# Reshaping a nanobody against a Symmachiella Hpt domain

The target is an Hpt domain protein from Symmachiella, and the sequence used here may be just one domain of it. The binding site is a helical surface where acidic side chains lie beside a hydrophobic patch.

Target sequence: MNSTQTSGPIFSDFADDPDFEDLLEMFAETVGERRVLLQQQFRAGNVDDMRVTAHQLKGAGGGYGFDGLSSVAAELEQACKENDIDRVGQSLDTVLEYMGRIQA

The binder is a 117-residue nanobody, with three loops (CDR1, CDR2 and CDR3) on a supporting framework.

Starting nanobody: QVQLQESGGGLVEAGGSLRLSCLGSGLTGLFERMGWFRQAPGKEREFVASIGSSGGYTNYADSVKGRFTISRDNAKNTVYLQMSSLKPEDTAVYYCAGLTFSGGSVWGQGTQVTVSS

Folding the sequences together gives this model.
């Protein structure tokens, strides 16, 4: 799937925790910023910067109850480590699609 | 261990101003987004304002727009909440919270703001 159209919203596994619920809105704000950042990095050819961003998304996914984000971010991180530009492009599309579906 | 510490709370007359500070320790530049929440007696904690590290994105609750300004000094690892035109309804414990780039979250202990009429 290479479309930016969502196939349905994705909610945090931790959405029922009241203290964590307050933070989910802030996390959703960071998702929007990180989608823009990844696109800018890719257009600039800044693969090492993308690796760092993907690494951070991998950790954030686990920390905020989005294991799927961690999985797709890990694939992007690995493609960046290998400097495999075709794989970077493909895994980026998957990450951006997933991130577009995240709901607070 | 990452910690957040609020300061600057106190007693202020209605119409007055106050600046809150939130100092992050141990992890300079690791807070991807920081924000302020508040809890009045007998009420649920509510969002006040947030600020991002990379895009400068700020967000404010409707009840504080035009009166409060969130800002950040990354060199000091500190986030500020400038409060102006304060009302008795702004009386609350104010909490700082942060999201780290590694997926962690941290809450501060809170600072009391009391606005007298």
């Amino acid at each position: 799937m290479n479309s930016t159209q969502t196939s349905g919203p994705i909610f945090s596994d931790f959405a029922d925790d009241p203290d964590f619920e307050d933070l989910l809105e802030m996390f959703a704000e960071t998702v929007g910023e990180r989608r823009v950042l990844l696109q800018q990095q890719f257009r600039a050819g800044n693969v090492d910067d993308m690796r760092v961003t993907a690494h951070q998304l991998k950790g954030a996914g686990g920390g905020y109850g989005f294991d799927g984000l961690s999985s797709v971010a890990a694939e992007l991180e690995q493609a960046c480590k290998e400097n495999d530009i075709d794989r970077v492009g493909q895994s980026l599309d998957t990450v951006l699609e997933y991130m577009g579906r995240i709901q607070a | 261990q990452v910690q957040l510490q609020e300061s600057g709370g106190g007693l202020v007359e209605a119409g007055g101003s106050l600046r809150l500070s939130c100092l992050g320790s141990g992890l300079t530049g690791l807070f991807e987004r920081m924000g302020w929440f508040r809890q009045a007696p007998g009420k649920e904690r509510e969002f006040v304002a947030s600020i991002g590290s990379s895009g400068g994105y700020t967000n404010y609750a409707d009840s504080v727009k035009g009166r409060f300004t969130i800002s950040r000094d990354n060199a000091k690892n500190t986030v500020y909440l400038q409060m102006s035109s304060l009302k008795p309804e702004d009386t609350a414990v104010y909490y700082c919270a942060g999201l780290t780039f590694s997926g962690g979250s941290v809450w501060g202990q809170g600072t009391q703001v009391t606005v007298s009429s």

Residues are numbered sequentially along each chain, not by an antibody scheme. Nothing here comes from experiment: every structure and every effect on binding is a computational prediction.

The target's acidic residues include Asp19, Asp22, Glu29 and Glu33, and its hydrophobic patch comprises Phe20, Leu23, Met26, Phe27 and Tyr64. All mutations are in the nanobody. Each candidate is built from and compared with the baseline, the best design so far.

## F101A

What happens when the nanobody's Phe101, which rests against the target's Gln56, shrinks to alanine? The mutation is predicted to destabilize the complex, so the baseline stays. The model cannot place this candidate reliably. Since nothing else changes, the likely cause is the loss of a large hydrophobic side chain, which may support CDR3 as well as touch the target.

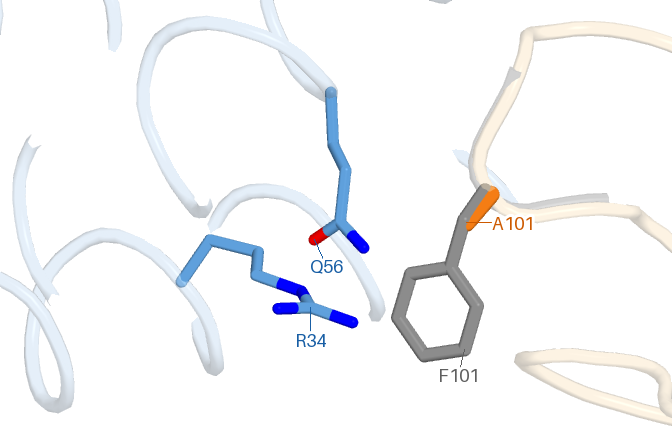
F101A near the target's Arg34 and Gln56, with the old side chain gray, the new one orange and target residues blue. In every panel, a dashed line is a polar contact in that particular model; the text counts only contacts that most of the models share.

## E32L and G104I

The nanobody's Glu32 touches the target's Thr30 and forms a salt bridge with its Arg34, while Gly104 in CDR3 hydrogen-bonds through its backbone to the target's Tyr64. How do leucine and isoleucine fare in their places? This candidate is expected to be a weaker binder and is dropped. No clear binding mode emerges. Leucine cannot form a salt bridge, and isoleucine may crowd the loop, so either could be responsible.

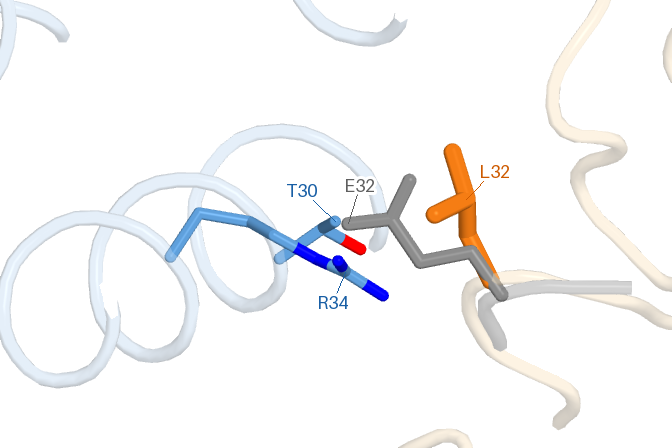
E32L beside the target's Thr30 and Arg34.

## E32I, R33A and F101W

The nanobody's Arg33 lies across the target's Met26, Glu29 and Thr30, pairing its charge with Glu29 and Glu33. What if it becomes alanine, while Glu32 (facing Arg34) becomes isoleucine and Phe101 (facing Gln56) becomes tryptophan? Predicted affinity decreases, and the baseline holds. The docking is uncertain. Losing both CDR1 charges is a plausible cause, though the larger ring's effect cannot be separated out.

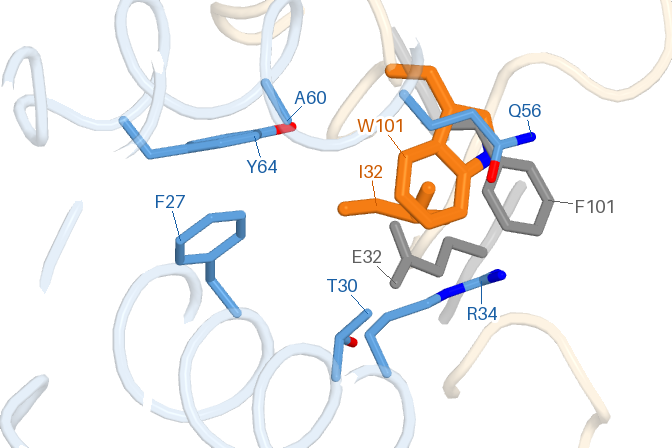
F101W and E32I among target residues including Thr30, Arg34 and Gln56.

## G35S and T100L

The nanobody's Gly35 only grazes the target's Met26, and its Thr100 makes no consistent contact. What do serine and leucine do here? Together they are predicted to be highly damaging, and neither is kept. The model finds no convincing arrangement. The old contacts explain little, but serine may not fit the space glycine leaves, or leucine may disturb CDR3.

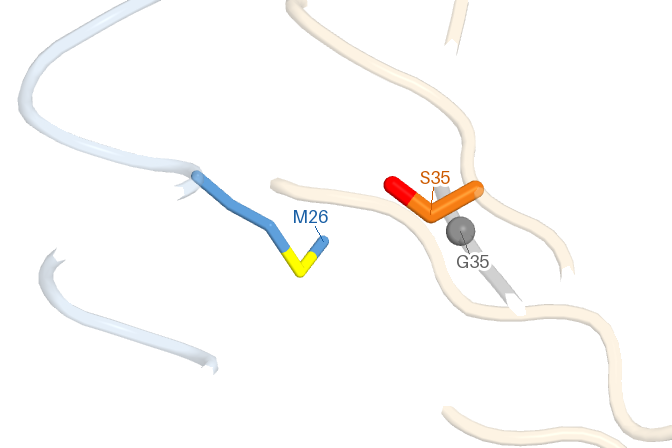
G35S next to the target's Met26.

## R33A

What does alanine alone do in place of the nanobody's Arg33, with its packing and its salt bridges to the target's Glu29 and Glu33? The candidate is less likely to bind, by the model, and is set aside. Its position on the target is unresolved. A methyl group probably offers too little here, having neither the reach to pack nor a polar group to bond.

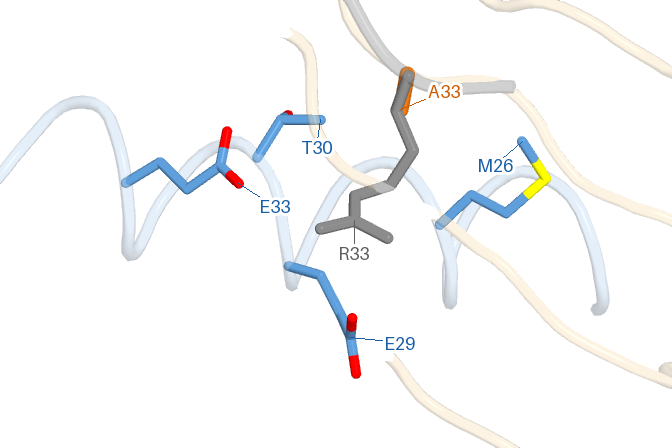
R33A opposite the target's Met26, Glu29, Thr30 and Glu33.

## G52R and G103S

The nanobody's Gly52 brushes the target's Glu33, and its Gly103 skims the target's Gly59, Ala60, Gly63 and Tyr64. How does the complex respond to arginine and serine? Predicted affinity decreases sharply, leaving the baseline unchanged. No dependable structure results. Arginine near a glutamate sounds attractive, but either glycine may be providing clearance or a backbone shape that other residues cannot.

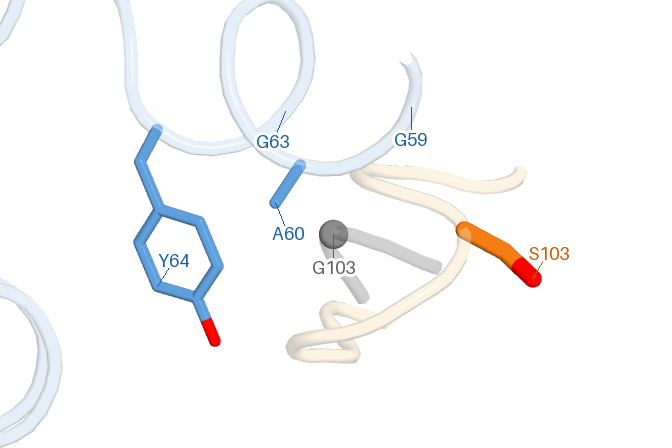
G103S by the target's Gly59, Ala60, Gly63 and Tyr64.

## F101T and S102W

In CDR3, Phe101 meets the target's Gln56, and Ser102 lightly contacts the target's Gly59 and Ala60. What if threonine and tryptophan shift the aromatic ring one position along? The pair is predicted to destabilize the complex and is discarded. The binding geometry is unclear. Threonine may be too small or polar to replace phenylalanine, and tryptophan may be an awkward fit next door.

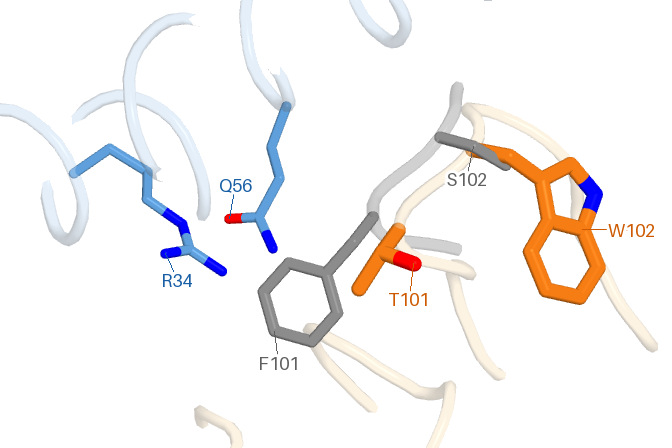
F101T and S102W with the target's Arg34 and Gln56.

## R33H, Y57P and S105P

The nanobody's Arg33 bridges the target's Glu29 and Glu33, its Tyr57 leans on that same Glu33, and its Ser105 hardly reaches the target's Leu23 and Tyr64. What do a histidine and two prolines bring? They are predicted to stabilize the complex, and all three enter the baseline.

Pro105 now nestles against the target's Phe20, Leu23 and Tyr64. His33 gives up the salt bridges but packs and hydrogen-bonds with the target's Thr30, while Pro57 makes only glancing contact. Elsewhere, the nanobody's Phe37 reaches Leu23, its Arg45 bonds to the backbone of Pro18, and its Ser50 trades a bond to Glu29 for contact with Met26. Proline's nonpolar ring plausibly suits the hydrophobic patch, and histidine may retain enough bulk and polarity where alanine did not. No single mutation can claim the gain.

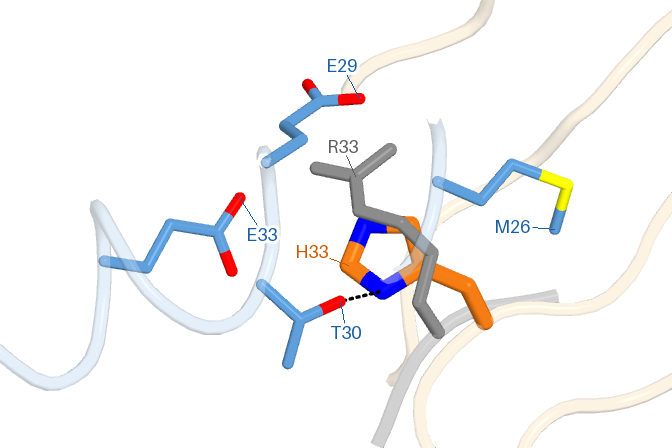
R33H facing the target's Met26, Glu29, Thr30 and Glu33.

## T100A and F101L

The nanobody's Thr100 now hydrogen-bonds through its backbone to the target's Tyr64, and its Phe101 contacts the target's Arg34 and Gln56. What follows from alanine and leucine? The pair is predicted to be tolerated, with no real gain, so the baseline stands. Both new residues make only faint contact, and the nanobody's Arg45 loses its bond to Pro18. These losses do not explain the even result, though leucine may preserve enough hydrophobic bulk.

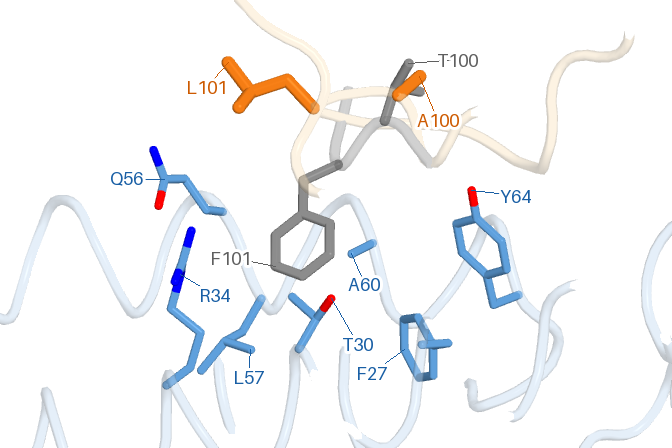
F101L and T100A amid target residues including Arg34, Gln56 and Tyr64.

## S102D and G104A

The nanobody's Ser102 has no lasting contact at this stage, while its Gly104 makes a backbone bond to the target's Tyr64. How do aspartate and alanine compare? This candidate is expected to be a stronger binder and becomes the baseline. Asp102 rests against the target's Gln56, and Ala104 sits on the target's Gly63 instead of bonding to Tyr64. The nanobody's His33 loses its bond to Thr30. A methyl group may fit over the target's glycine where isoleucine would be too large, though aspartate could equally supply the benefit.

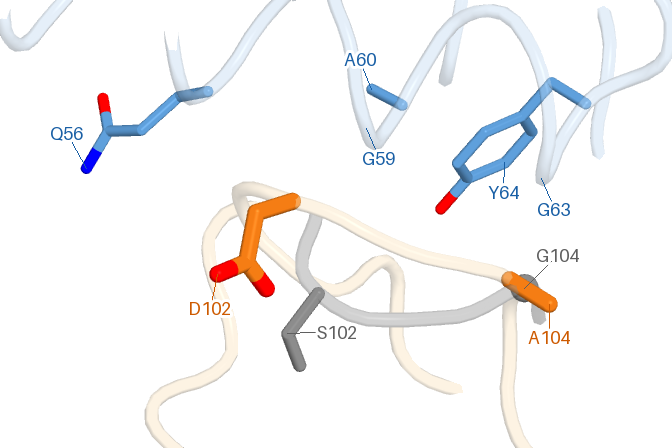
G104A and S102D against target residues including Gln56, Gly63 and Tyr64.

## T100S and G103R

In this baseline, the nanobody's Thr100 just brushes the target's Tyr64, and its Gly103 still skims the surface around the target's Ala60. What comes of serine and arginine? Binding becomes less likely, by the model, and both are rejected. Each new residue makes a backbone bond to Tyr64, and the nanobody's His33 gains bonds to Glu29 and Thr30. However, Leu99 in CDR3 loses the target's Leu23, and Asp102 loses Gln56. The loop may shift to accommodate arginine, sacrificing packing that the added bonds cannot repay.

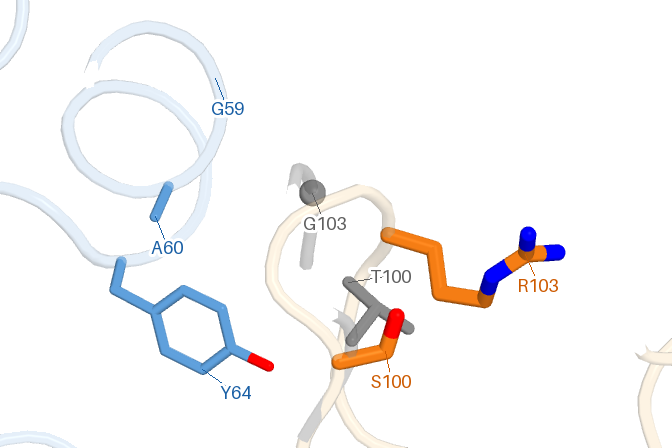
G103R and T100S near the target's Gly59, Ala60 and Tyr64.

## L30G

Leu30 in CDR1 has no regular contact with the target. What happens when it becomes glycine? The mutation is predicted to be advantageous and joins the baseline. Gly30 makes no steady contact either, and the only new feature is a normally unfavorable one: the nanobody's Glu32 approaches the target's like-charged Glu33. The contacts do not explain the gain, but glycine might let the loop adopt a more comfortable shape.

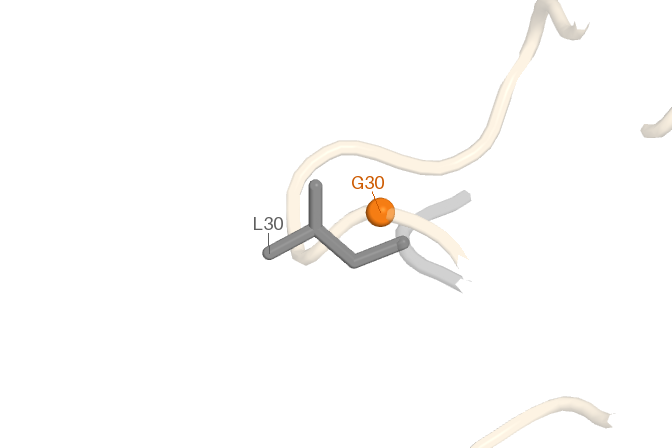
L30G, with no target residue near enough to draw.

## T100V and F101L

The nanobody's Thr100 and Phe101 make backbone bonds to the target's Tyr64 and Arg34 respectively, and Phe101 also touches Gln56. How does leucine at 101 fare with valine at 100? Predicted affinity decreases, so neither is adopted. Val100 keeps its bond, while Leu101 contacts the target's Gln56 and Ala60 and bonds to Ala60's backbone in place of Arg34. The nanobody's Glu32 leaves Thr30, and its Asp102 leaves Gln56. Leucine was tolerated beside alanine, so valine or the changed baseline may account for the difference.

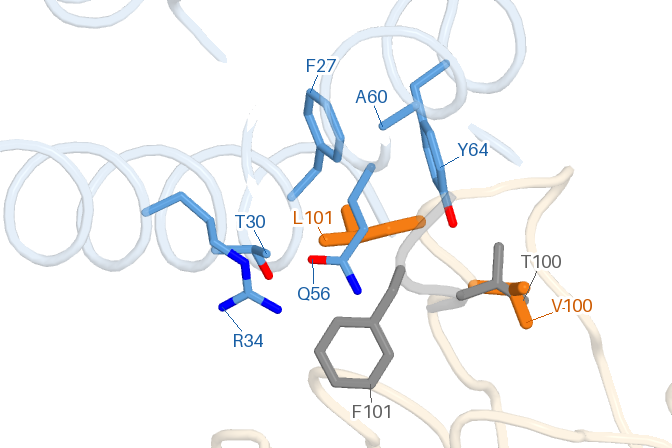
F101L and T100V with target residues including Arg34, Gln56, Ala60 and Tyr64.

## S50W, T100W and D102Q

The nanobody's Ser50, Thr100 and Asp102 contact the target's Met26, Tyr64 and Gln56 respectively. What is the effect of two tryptophans and a glutamine? The combination is predicted to destabilize the complex severely and goes no further. Trp50 covers the target's Met26 and Glu29, and Trp100 keeps the backbone bond to Tyr64. But Gln102 loses Gln56, and the nanobody's Ala104 moves from Gly63 to Phe20. The added bulk may push CDR3 out of its preferred seat.

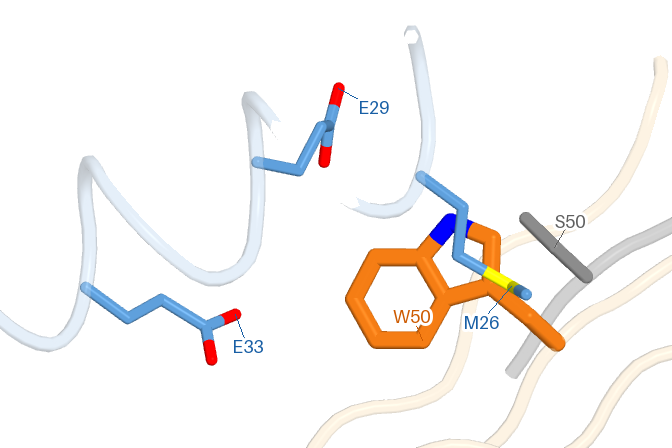
S50W alongside the target's Met26, Glu29 and Glu33.

## L99E, G103E and P105Y

The nanobody's Leu99 sits among the target's Leu23, Met26, Phe27 and Tyr64, with Pro105 on the same patch and Gly103 skirting it. How does the site take two glutamates and a tyrosine? A much weaker binder is expected, and the baseline remains. The model cannot settle on a placement. Burying a charge at 99 in hydrophobic surroundings is a likely cost, though the other mutations may contribute.

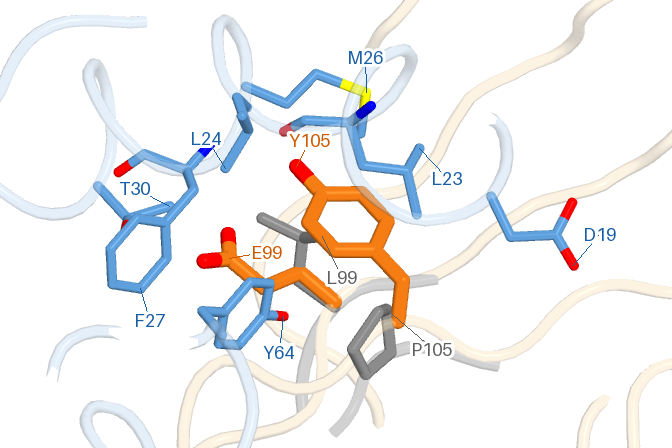
L99E and P105Y, overlaid on the earlier design's pose, near target residues including Leu23, Met26, Phe27 and Tyr64.

## G35F, D102Q and G103F

The nanobody's Gly35 and Gly103 lie lightly against the target, near Met26 and Ala60, while its Asp102 contacts Gln56. What if both glycines become phenylalanine and the aspartate becomes glutamine? This candidate is far less likely to bind, by the model, and is abandoned. It yields no trustworthy complex. Every candidate replacing either glycine has fared worse, suggesting little spare room, although each carried other mutations too.

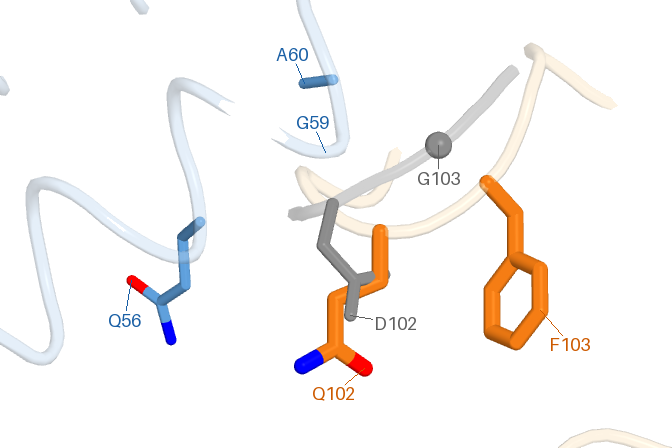
G103F and D102Q by the target's Gln56, Gly59 and Ala60.

## T28I and G56I

Neither Thr28 in CDR1 nor Gly56 in CDR2 consistently touches the target. What does isoleucine do at both? Predicted affinity increases, and the pair is carried forward. Neither isoleucine makes steady contact, but the nanobody's His33 gains a hydrogen bond to the target's Glu29, and its Pro57 settles against that residue. The nanobody's Glu32 loses its salt bridge with Arg34. The benefit is probably indirect, perhaps through loop shape.

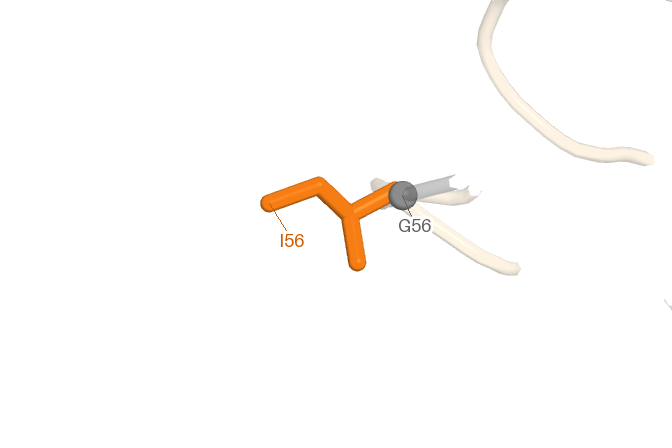
G56I, with no target residue within drawing range.

## What this target wants

The best design carries T28I, L30G, R33H, G56I, Y57P, S102D, G104A and S105P. It is expected to be a much stronger binder than the starting nanobody, and its interface is modelled with confidence.

Final nanobody: QVQLQESGGGLVEAGGSLRLSCLGSGLIGGFEHMGWFRQAPGKEREFVASIGSSGIPTNYADSVKGRFTISRDNAKNTVYLQMSSLKPEDTAVYYCAGLTFDGAPVWGQGTQVTVSS

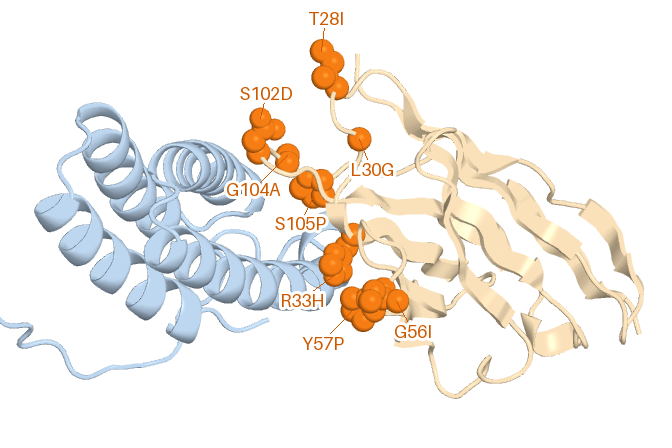
The final complex, with the target pale blue, the nanobody pale orange and side chains that differ from the start as orange spheres.

The predictions favor nonpolar cover for the target's hydrophobic patch, supplied by the nanobody's Leu99 and Pro105 along with framework residues Phe37 and Trp107. Around it, the nanobody's Arg45 offers a positive charge to Asp19 and Asp22, and its His33 and Asn59 hydrogen-bond to Glu29. Phe37, Arg45, Asn59 and Trp107 were never mutated, so their roles rest on modelled contacts alone.

In CDR3, the predictions favor a sizeable hydrophobic residue at 101, aspartate at 102 beside the target's Gln56, and a small side chain at 104 over the target's Gly63. They lean toward keeping glycine at nanobody positions 35, 52 and 103. They disfavor alanine at 33 or 101 and, less certainly, a charge at 99 or extra bulk at 50 and 100. Loop positions away from the target also deserve attention, since changes there can raise predicted affinity without making any steady contact themselves.